Q: How can a nanobody hold a site where greasy helical side chains lie among positive charges and polar loop backbone? The target is a DUF4258 domain-containing protein from Bacillaceae.

Target sequence: MKGKKKEIIKQIQKVLLNKDGIIRVGKHTKDHFIDRGYVRGDIVRCILSGQLNEVQIGWNFRLEKYTPKFVIEGKDLDDNPMVVVLSQDMENIYSVVTIMPPHDRSRFKNCI

Starting nanobody: EVQLVESGGGLVQAGGSLRLSCVASGIIFSEALLAWYRQPPGNERDWVATIFIDITKYADSVKGRFTVSRDNAKNTLYLQMNSLEPEDTATYYCWDKFNDIWGQGTLVTVSS

Predicted structure:
């Protein structure tokens, strides 16, 4: 439960910082970043400062199967609240599924 | 276009020092998630160090001997290597972890 979530976020942070970890951002997700004024550093800061709110199960289009989605609440580079949703494509590869604006309690962007 | 160019490699005696440089273009350097890797002859790439803003992490094998740093004004990542040992012989690469872009590498040879 809480101990598992804390271990999961630590592992994600370790992959990001200490290993050959990769965070992918697709063109669709990148375009959405620009519309909301986010840069890639905001995503990294959110993951490093954040906590895992929940694990969802969702379709992974790259792997063509259902995989866990990690909902991380943290802060952007300006210390504003931010949510990043990651999927794990491989042991050392995560993809940004979506980001959410400050104070948004949605788990992923269903609308603009 | 993101581009990384390493330099500063060469032949050095054991116990010596070298400073590697990685000049980046096409990224917002001050917020980039950057790493140094090395590939010993005939082996796989090994993680050396990571830097994000003021956060640095090092592999156990190089702690206390290597220092990663950056100069945002020059878009340049550095690796200061001290107390070099023959097992440090490798091609050293810089890596933009977020964009998954590698440089061409620079060869370091440490003679006994």
């Amino acid at each position: 439960m809480k101990g598992k979530k804390k271990e999961i976020i630590k592992q994600i942070q370790k992959v990001l910082l200490n290993k050959d970890g990769i965070i992918r951002v697709g063109k669709h997700t990148k375009d959405h970043f620009i519309d909301r004024g986010y840069v890639r550093g905001d995503i990294v800061r959110c993951i490093l400062s954040g906590q895992l709110n929940e694990v969802q199960i969702g379709w992974n289009f790259r792997l063509e199967k259902y995989t866990p989605k990690f909902v991380i609440e943290g802060k952007d580079l300006d210390d504003n609240p931010m949510v990043v949703v990651l999927s794990q494509d491989m042991e050392n590869i995560y993809s940004v599924v979506t980001i959410m604006p400050p104070h948004d309690r949605s788990r992923f962007k269903n609308c603009i | 276009e993101v581009q990384l160019v390493e330099s500063g490699g060469g032949l050095v005696q054991a116990g010596g020092s070298l400073r590697l440089s990685c000049v980046a273009s096409g990224i917002i350097f001050s917020e980039a998630l950057l790493a140094w890797y090395r590939q010993p002859p005939g082996n796989e790439r090994d993680w050396v160090a990571t830097i994000f803003i003021d956060i640095t992490k090092y592999a156990d094998s190089v702690k206390g001997r290597f220092t990663v740093s950056r100069d945002n004004a020059k878009n340049t990542l550095y690796l200061q290597m001290n107390s070099l040992e023959p097992e440090d012989t490798a091609t050293y690469y810089c890596w933009d972890k977020f964009n998954d872009i590698w440089g061409q590498g620079t060869l370091v040879t440490v003679s006994s």

A: It has to cover the nonpolar surface while compensating any polar groups it hides from water. All structures and binding effects here are predicted, not measured. Numbering runs sequentially along each chain, with no antibody scheme.

Q: The starting design is the baseline, and every edit is to the binder. Phe52 in CDR2 lies against target Gly41, Val44, Arg45 and Leu48. What affinity change is expected from Phe52 to Leu?

A: A predicted decrease, with no reliable pose. Leucine probably covers this stretch of helix less well than a flat aromatic ring.

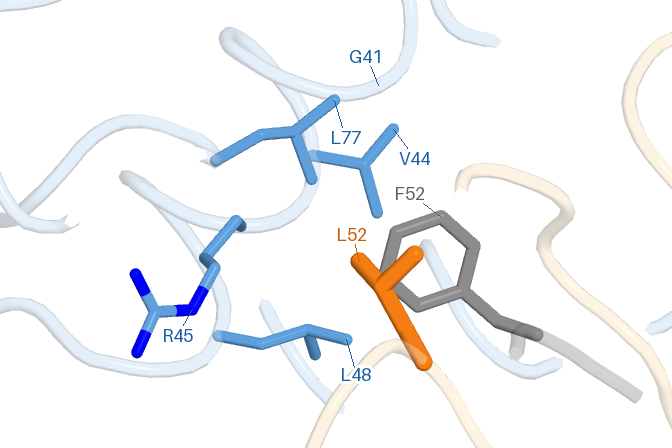
Phe52 to Leu near target Gly41, Val44, Arg45 and Leu48, with old side chains gray, new ones orange and target residues blue. Here and below, any dashes link polar atoms that lie close in one sampled model; only those that persist from model to model count as bonds in the text.

Q: In CDR3, Phe98 touches target Arg40 and Val44, and Asp100 touches target Ile22. Could Phe98 to Leu with Asp100 to Ser cost some grip?

A: No, the predicted grip stays as before. Leu98 hydrogen-bonds through its backbone to target Arg40, while Ser100 has no lasting partner. New contacts elsewhere may offset the losses. The baseline stands.

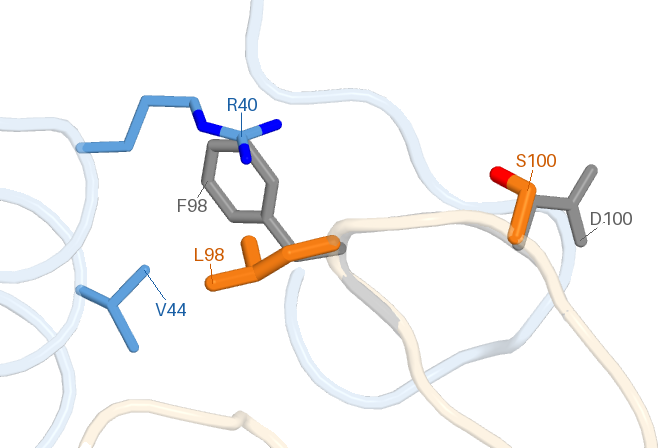
Phe98 to Leu and Asp100 to Ser, with target Arg40 and Val44.

Q: Lys57 in CDR2 rests on target Leu17. Would Lys57 to Ala, together with Phe52 to Leu on the helix, disrupt binding?

A: Yes, predicted binding is badly disrupted, and the pose is uncertain. This is worse than Leu52 alone, suggesting that the long carbon chain of Lys57 provides useful cover.

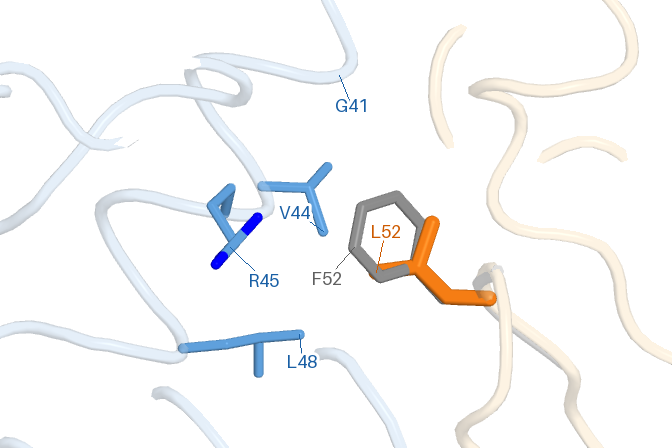
Phe52 to Leu beside target Gly41, Val44, Arg45 and Leu48.

Q: Asn99 in CDR3 only grazes target Arg40. How should Asn99 to Leu rank against the baseline?

A: Level in predicted binding, so it is not kept. Leu99 leans on target Arg40, and binder Glu31 gains a salt bridge to that arginine. The contacts do not explain the lack of benefit.

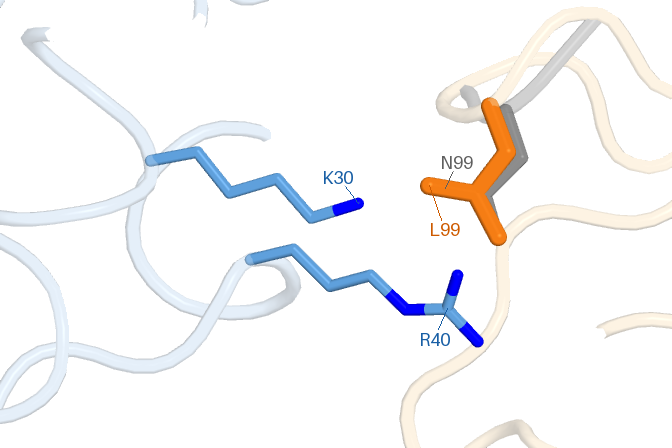
Asn99 to Leu near target Lys30 and Arg40.

Q: Lys97 in CDR3 hydrogen-bonds to the backbone of target Leu16. If the binder carried Lys97 to Tyr, plus Lys57 to Asn by target Leu17 and Asn99 to Asp by target Arg40, would binding strengthen?

A: No, it is predicted to weaken sharply, with no dependable pose. Losing a flexible, charged donor at 97 may matter, but this step cannot separate the edits.

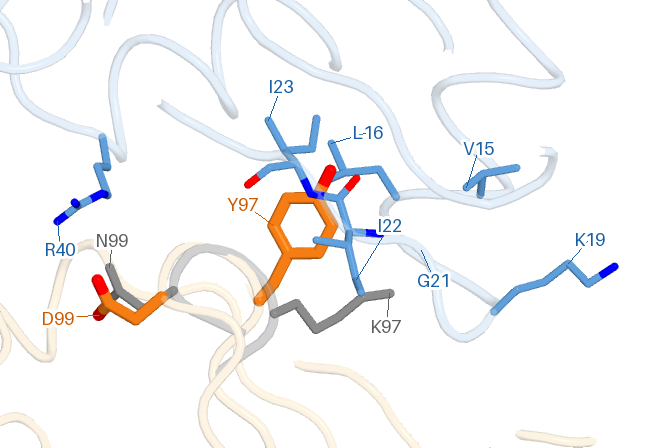
Lys97 to Tyr and Asn99 to Asp near target Leu16, Gly21 and Arg40.

Q: Thr50 in CDR2 touches target Leu17 and hydrogen-bonds to its backbone. What is expected from Thr50 to Lys, with Phe52 to Tyr on the helix and Lys97 to Arg by target Leu16?

A: A large drop in predicted affinity, and no trustworthy pose. A long, charged residue at 50 may fit poorly against leucine, though the edits are not tested separately here.

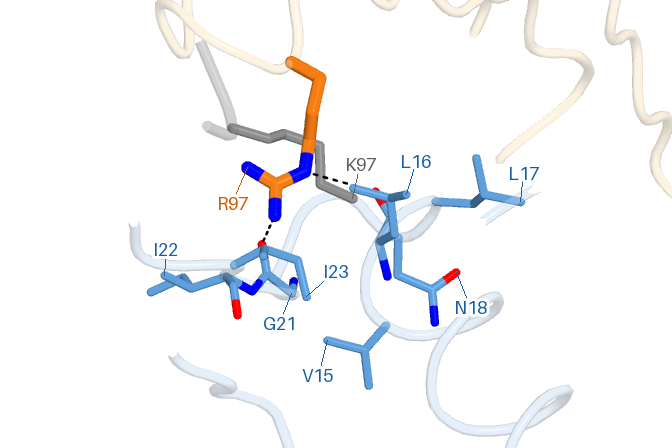
Lys97 to Arg near target Leu16, Asn18 and Gly21.

Q: Could Lys97 to Arg alone, replacing that donor to target Leu16, loosen the grip?

A: No, the predicted grip tightens, and this becomes the baseline. Arg97 hydrogen-bonds to the backbone of target Leu16, Asn18 and Gly21. Its broad guanidinium group probably suits the carbonyls at this helix end better than lysine's amine. Binder Tyr37 and Trp47 also gain contacts with target Leu17. The previous loss therefore points to the edits at 50 or 52.

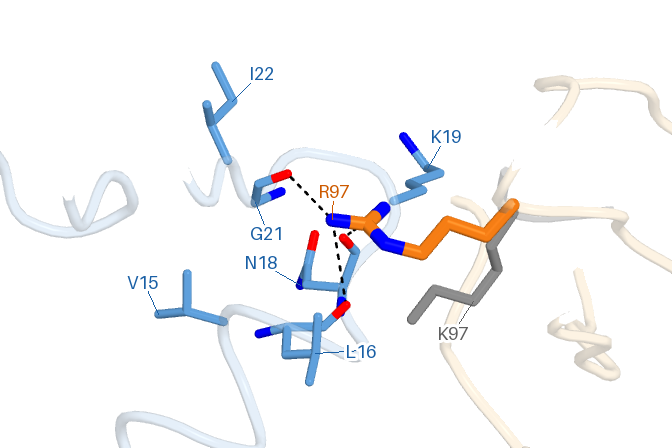
Lys97 to Arg with target Leu16, Asn18 and Gly21.

Q: Trp95 in CDR3 lies against target Lys19, near the backbone held by binder Arg97. Would Trp95 to Phe with Arg97 to Tyr disrupt binding?

A: Yes, severely in the prediction, leaving the pose unresolved. Tyrosine cannot reproduce arginine's spread of hydrogen bonds, a plausible cause, but the smaller ring at 95 may contribute.

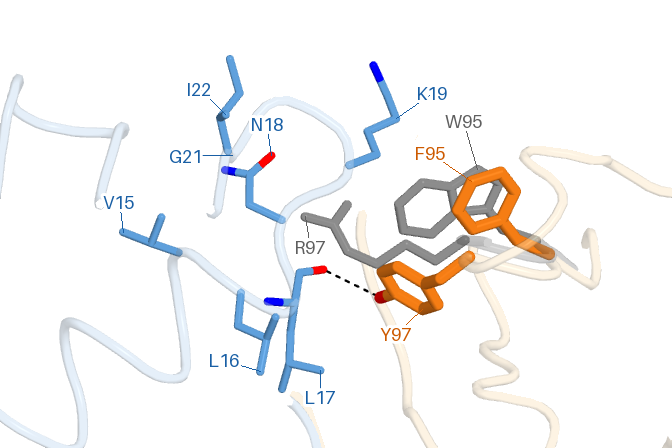
Arg97 to Tyr and Trp95 to Phe near target Leu16, Asn18, Lys19 and Gly21.

Q: Leu33 in CDR1 skims target Val44, Ile53 in CDR2 skims target Leu77, and Phe98 meets target Arg40 and Val44. Where does Leu33 to Tyr, Ile53 to Leu and Phe98 to Trp rank?

A: Below the baseline in predicted binding. Tyr33 reaches target Leu16 and Val44, Leu53 meets target Leu77, and Trp98 spreads to target Ile23, Val25 and Ile43. However, the pose shifts, and binder Tyr37 and Phe52 lose contacts, which may outweigh the gains.

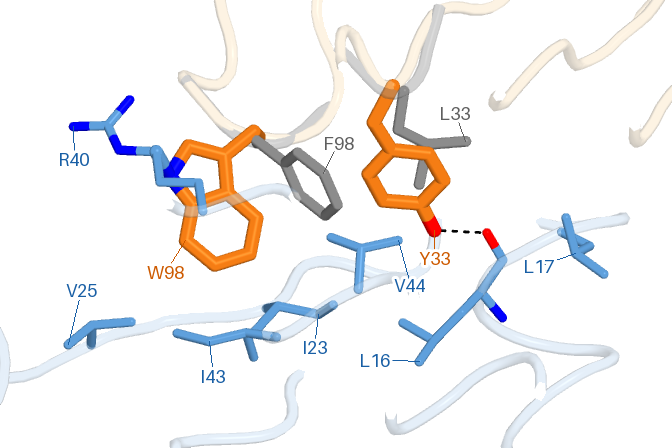
Phe98 to Trp and Leu33 to Tyr with target Leu16, Ile23, Arg40 and Val44.

Q: In CDR2, Asp54 forms a salt bridge with target Arg45, and Ile55 touches target Arg45 and Leu48. With Asp54 to Ile and Ile55 to Arg, would binding get stronger?

A: No, the modelled binding is far weaker, with no clear pose. Removing the acid and adding a positive charge near target Arg45 probably turns attraction into repulsion.

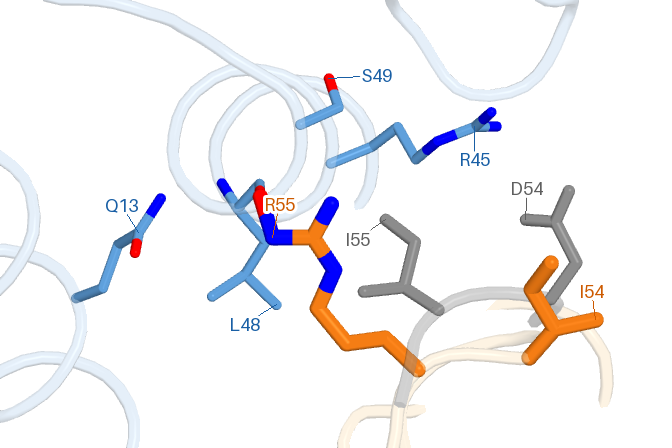
Ile55 to Arg and Asp54 to Ile near target Arg45, Leu48 and Ser49.

Q: Thr50 sits against target Leu17. What affinity change is expected from Thr50 to Trp?

A: A large predicted decrease, without a credible pose. Both larger residues tried here appear in much poorer variants, so space is probably tight.

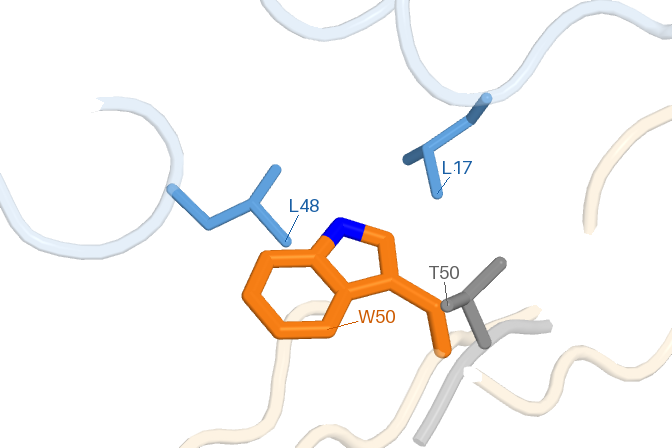
Thr50 to Trp near target Leu17 and Leu48.

Q: Ile28 and Ser30 in CDR1 have no stable target contact, and Ile53 brushes target Leu77. Could Ile28 to Asp, Ser30 to Arg and Ile53 to Val cost grip?

A: No, the computed grip is about the same. Asp28 and Arg30 stay unengaged and Val53 still only brushes target Leu77, so these edits seem peripheral. None is kept.

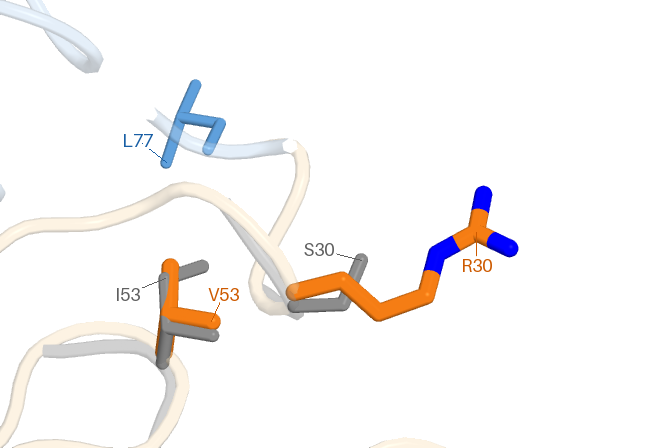
Ile53 to Val and Ser30 to Arg, with target Leu77.

Q: Besides Ile53 at the edge of target Leu77, there is Lys57, touching target Leu17 and hydrogen-bonding to the backbone of target Leu48. Would Ile53 to Thr with Lys57 to Phe disrupt binding?

A: No, they enhance predicted binding, and both enter the baseline. Thr53 hydrogen-bonds to target Arg45, while Phe57 covers target Gln13, Leu17 and Leu48. A hydroxyl by arginine and a ring over leucines both make chemical sense, and either could be responsible.

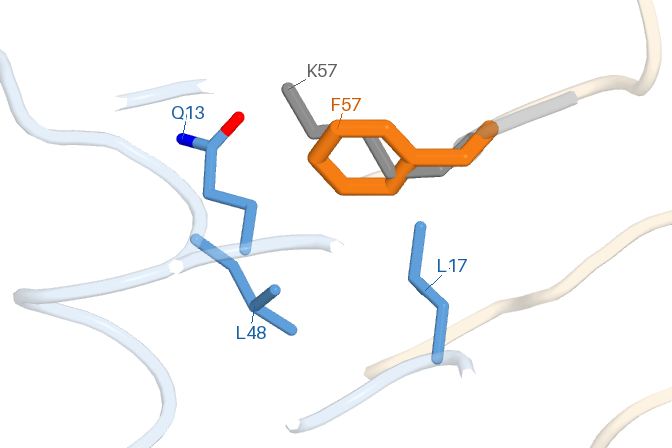
Lys57 to Phe with target Gln13, Leu17 and Leu48.

Q: Phe52 now touches target Leu77 as well as its helix patch. How should Phe52 to Tyr rank?

A: Level with the baseline in predicted binding, so phenylalanine stays. Tyr52 keeps most of the packing and hydrogen-bonds to the backbone of target Gly41, while binder Tyr37 and Trp102 lose contacts with target Lys19. The ring seems to be what matters, making Lys50 the likelier culprit in the earlier step containing Tyr52.

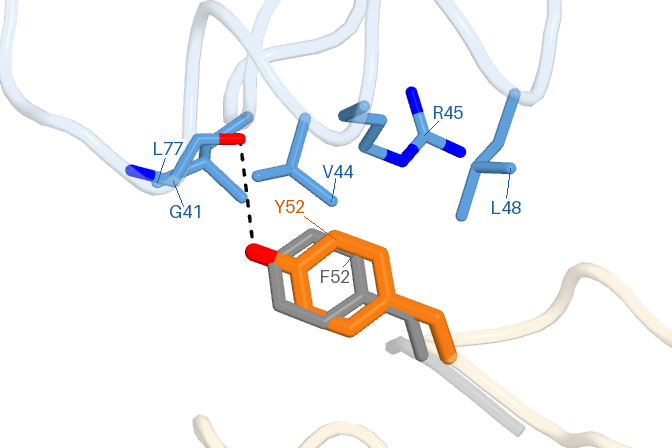
Phe52 to Tyr with target Gly41, Val44, Arg45, Leu48 and Leu77.

Q: Leu33 lightly touches target Leu16, Val44 and Leu48; Ile55 meets target Arg45, Leu48 and Ser49; Asn99 has no steady partner. Would Leu33 to Phe, Ile55 to Leu and Asn99 to Lys strengthen binding?

A: Yes, it is predicted to get stronger, and all join the baseline. Phe33 nestles against target Leu16, Leu17, Val44 and Leu48. Leu55 keeps target Leu48 and Ser49, and Lys99 remains unengaged. Better filling of the nonpolar patch is the likely reason, though Phe33 is not tested alone.

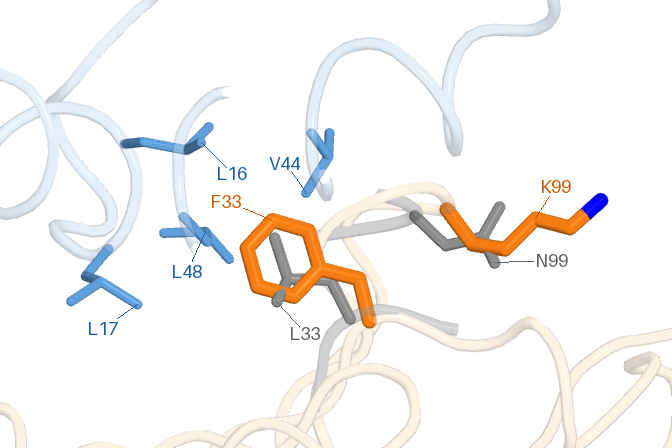
Leu33 to Phe and Asn99 to Lys, with target Leu16, Leu17, Val44 and Leu48.

Q: Phe98 still lies against target Arg40 and Val44. What affinity change is expected from Phe98 to Trp?

A: None to speak of in the prediction, so it is not kept. Trp98 touches the same residues, and its extra bulk apparently adds little.

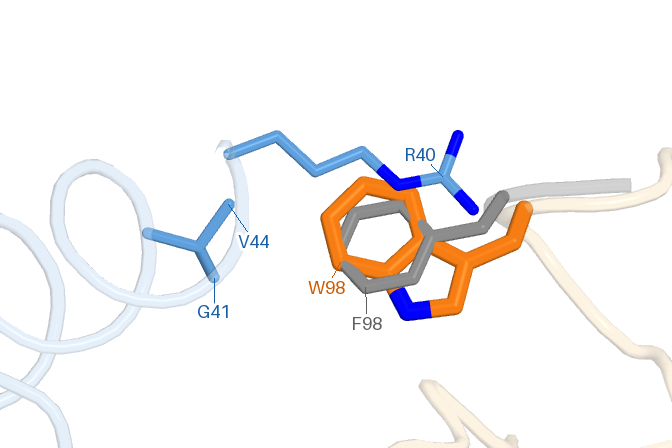
Phe98 to Trp near target Arg40, Gly41 and Val44.

Q: Which design is best overall?

A: The baseline carrying Phe33, Thr53, Leu55, Phe57, Arg97 and Lys99. Its interface is confidently modelled, and its predicted binding is far better than the start's.

Final nanobody: EVQLVESGGGLVQAGGSLRLSCVASGIIFSEAFLAWYRQPPGNERDWVATIFTDLTFYADSVKGRFTVSRDNAKNTLYLQMNSLEPEDTATYYCWDRFKDIWGQGTLVTVSS

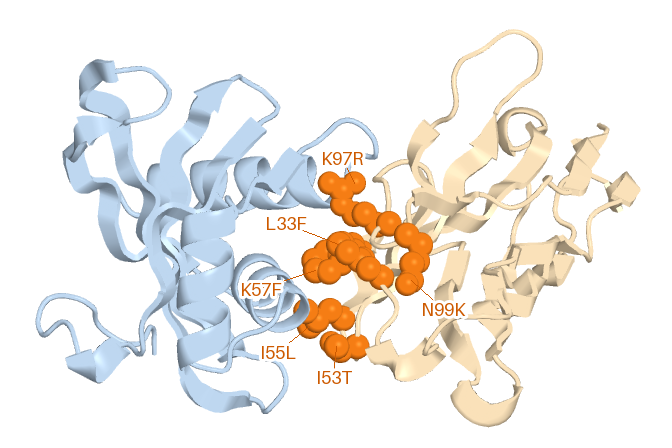
The final complex, with the target pale blue, the binder pale orange and side chains that differ from the start as orange spheres.

Q: What does this target want from a binder?

A: The predictions favor aromatic cover over target Leu16, Leu17, Val44 and Leu48. A ring at binder position 52 is best supported, while Phe33 and Phe57 arrive with other edits. They also favor Arg97 for the target backbone at Leu16, Asn18 and Gly21, and Asp54 and Thr53 facing target Arg45. Binder Tyr37, Trp47 and Trp95 complete the contact around target Leu17 and Lys19, and position 98 tolerates different hydrophobic residues.

They disfavor bulk at binder position 50 and leucine at 52. On evidence from combined edits only, they also argue against tyrosine at 97 and against trading the acid at 54 for a positive charge at 55.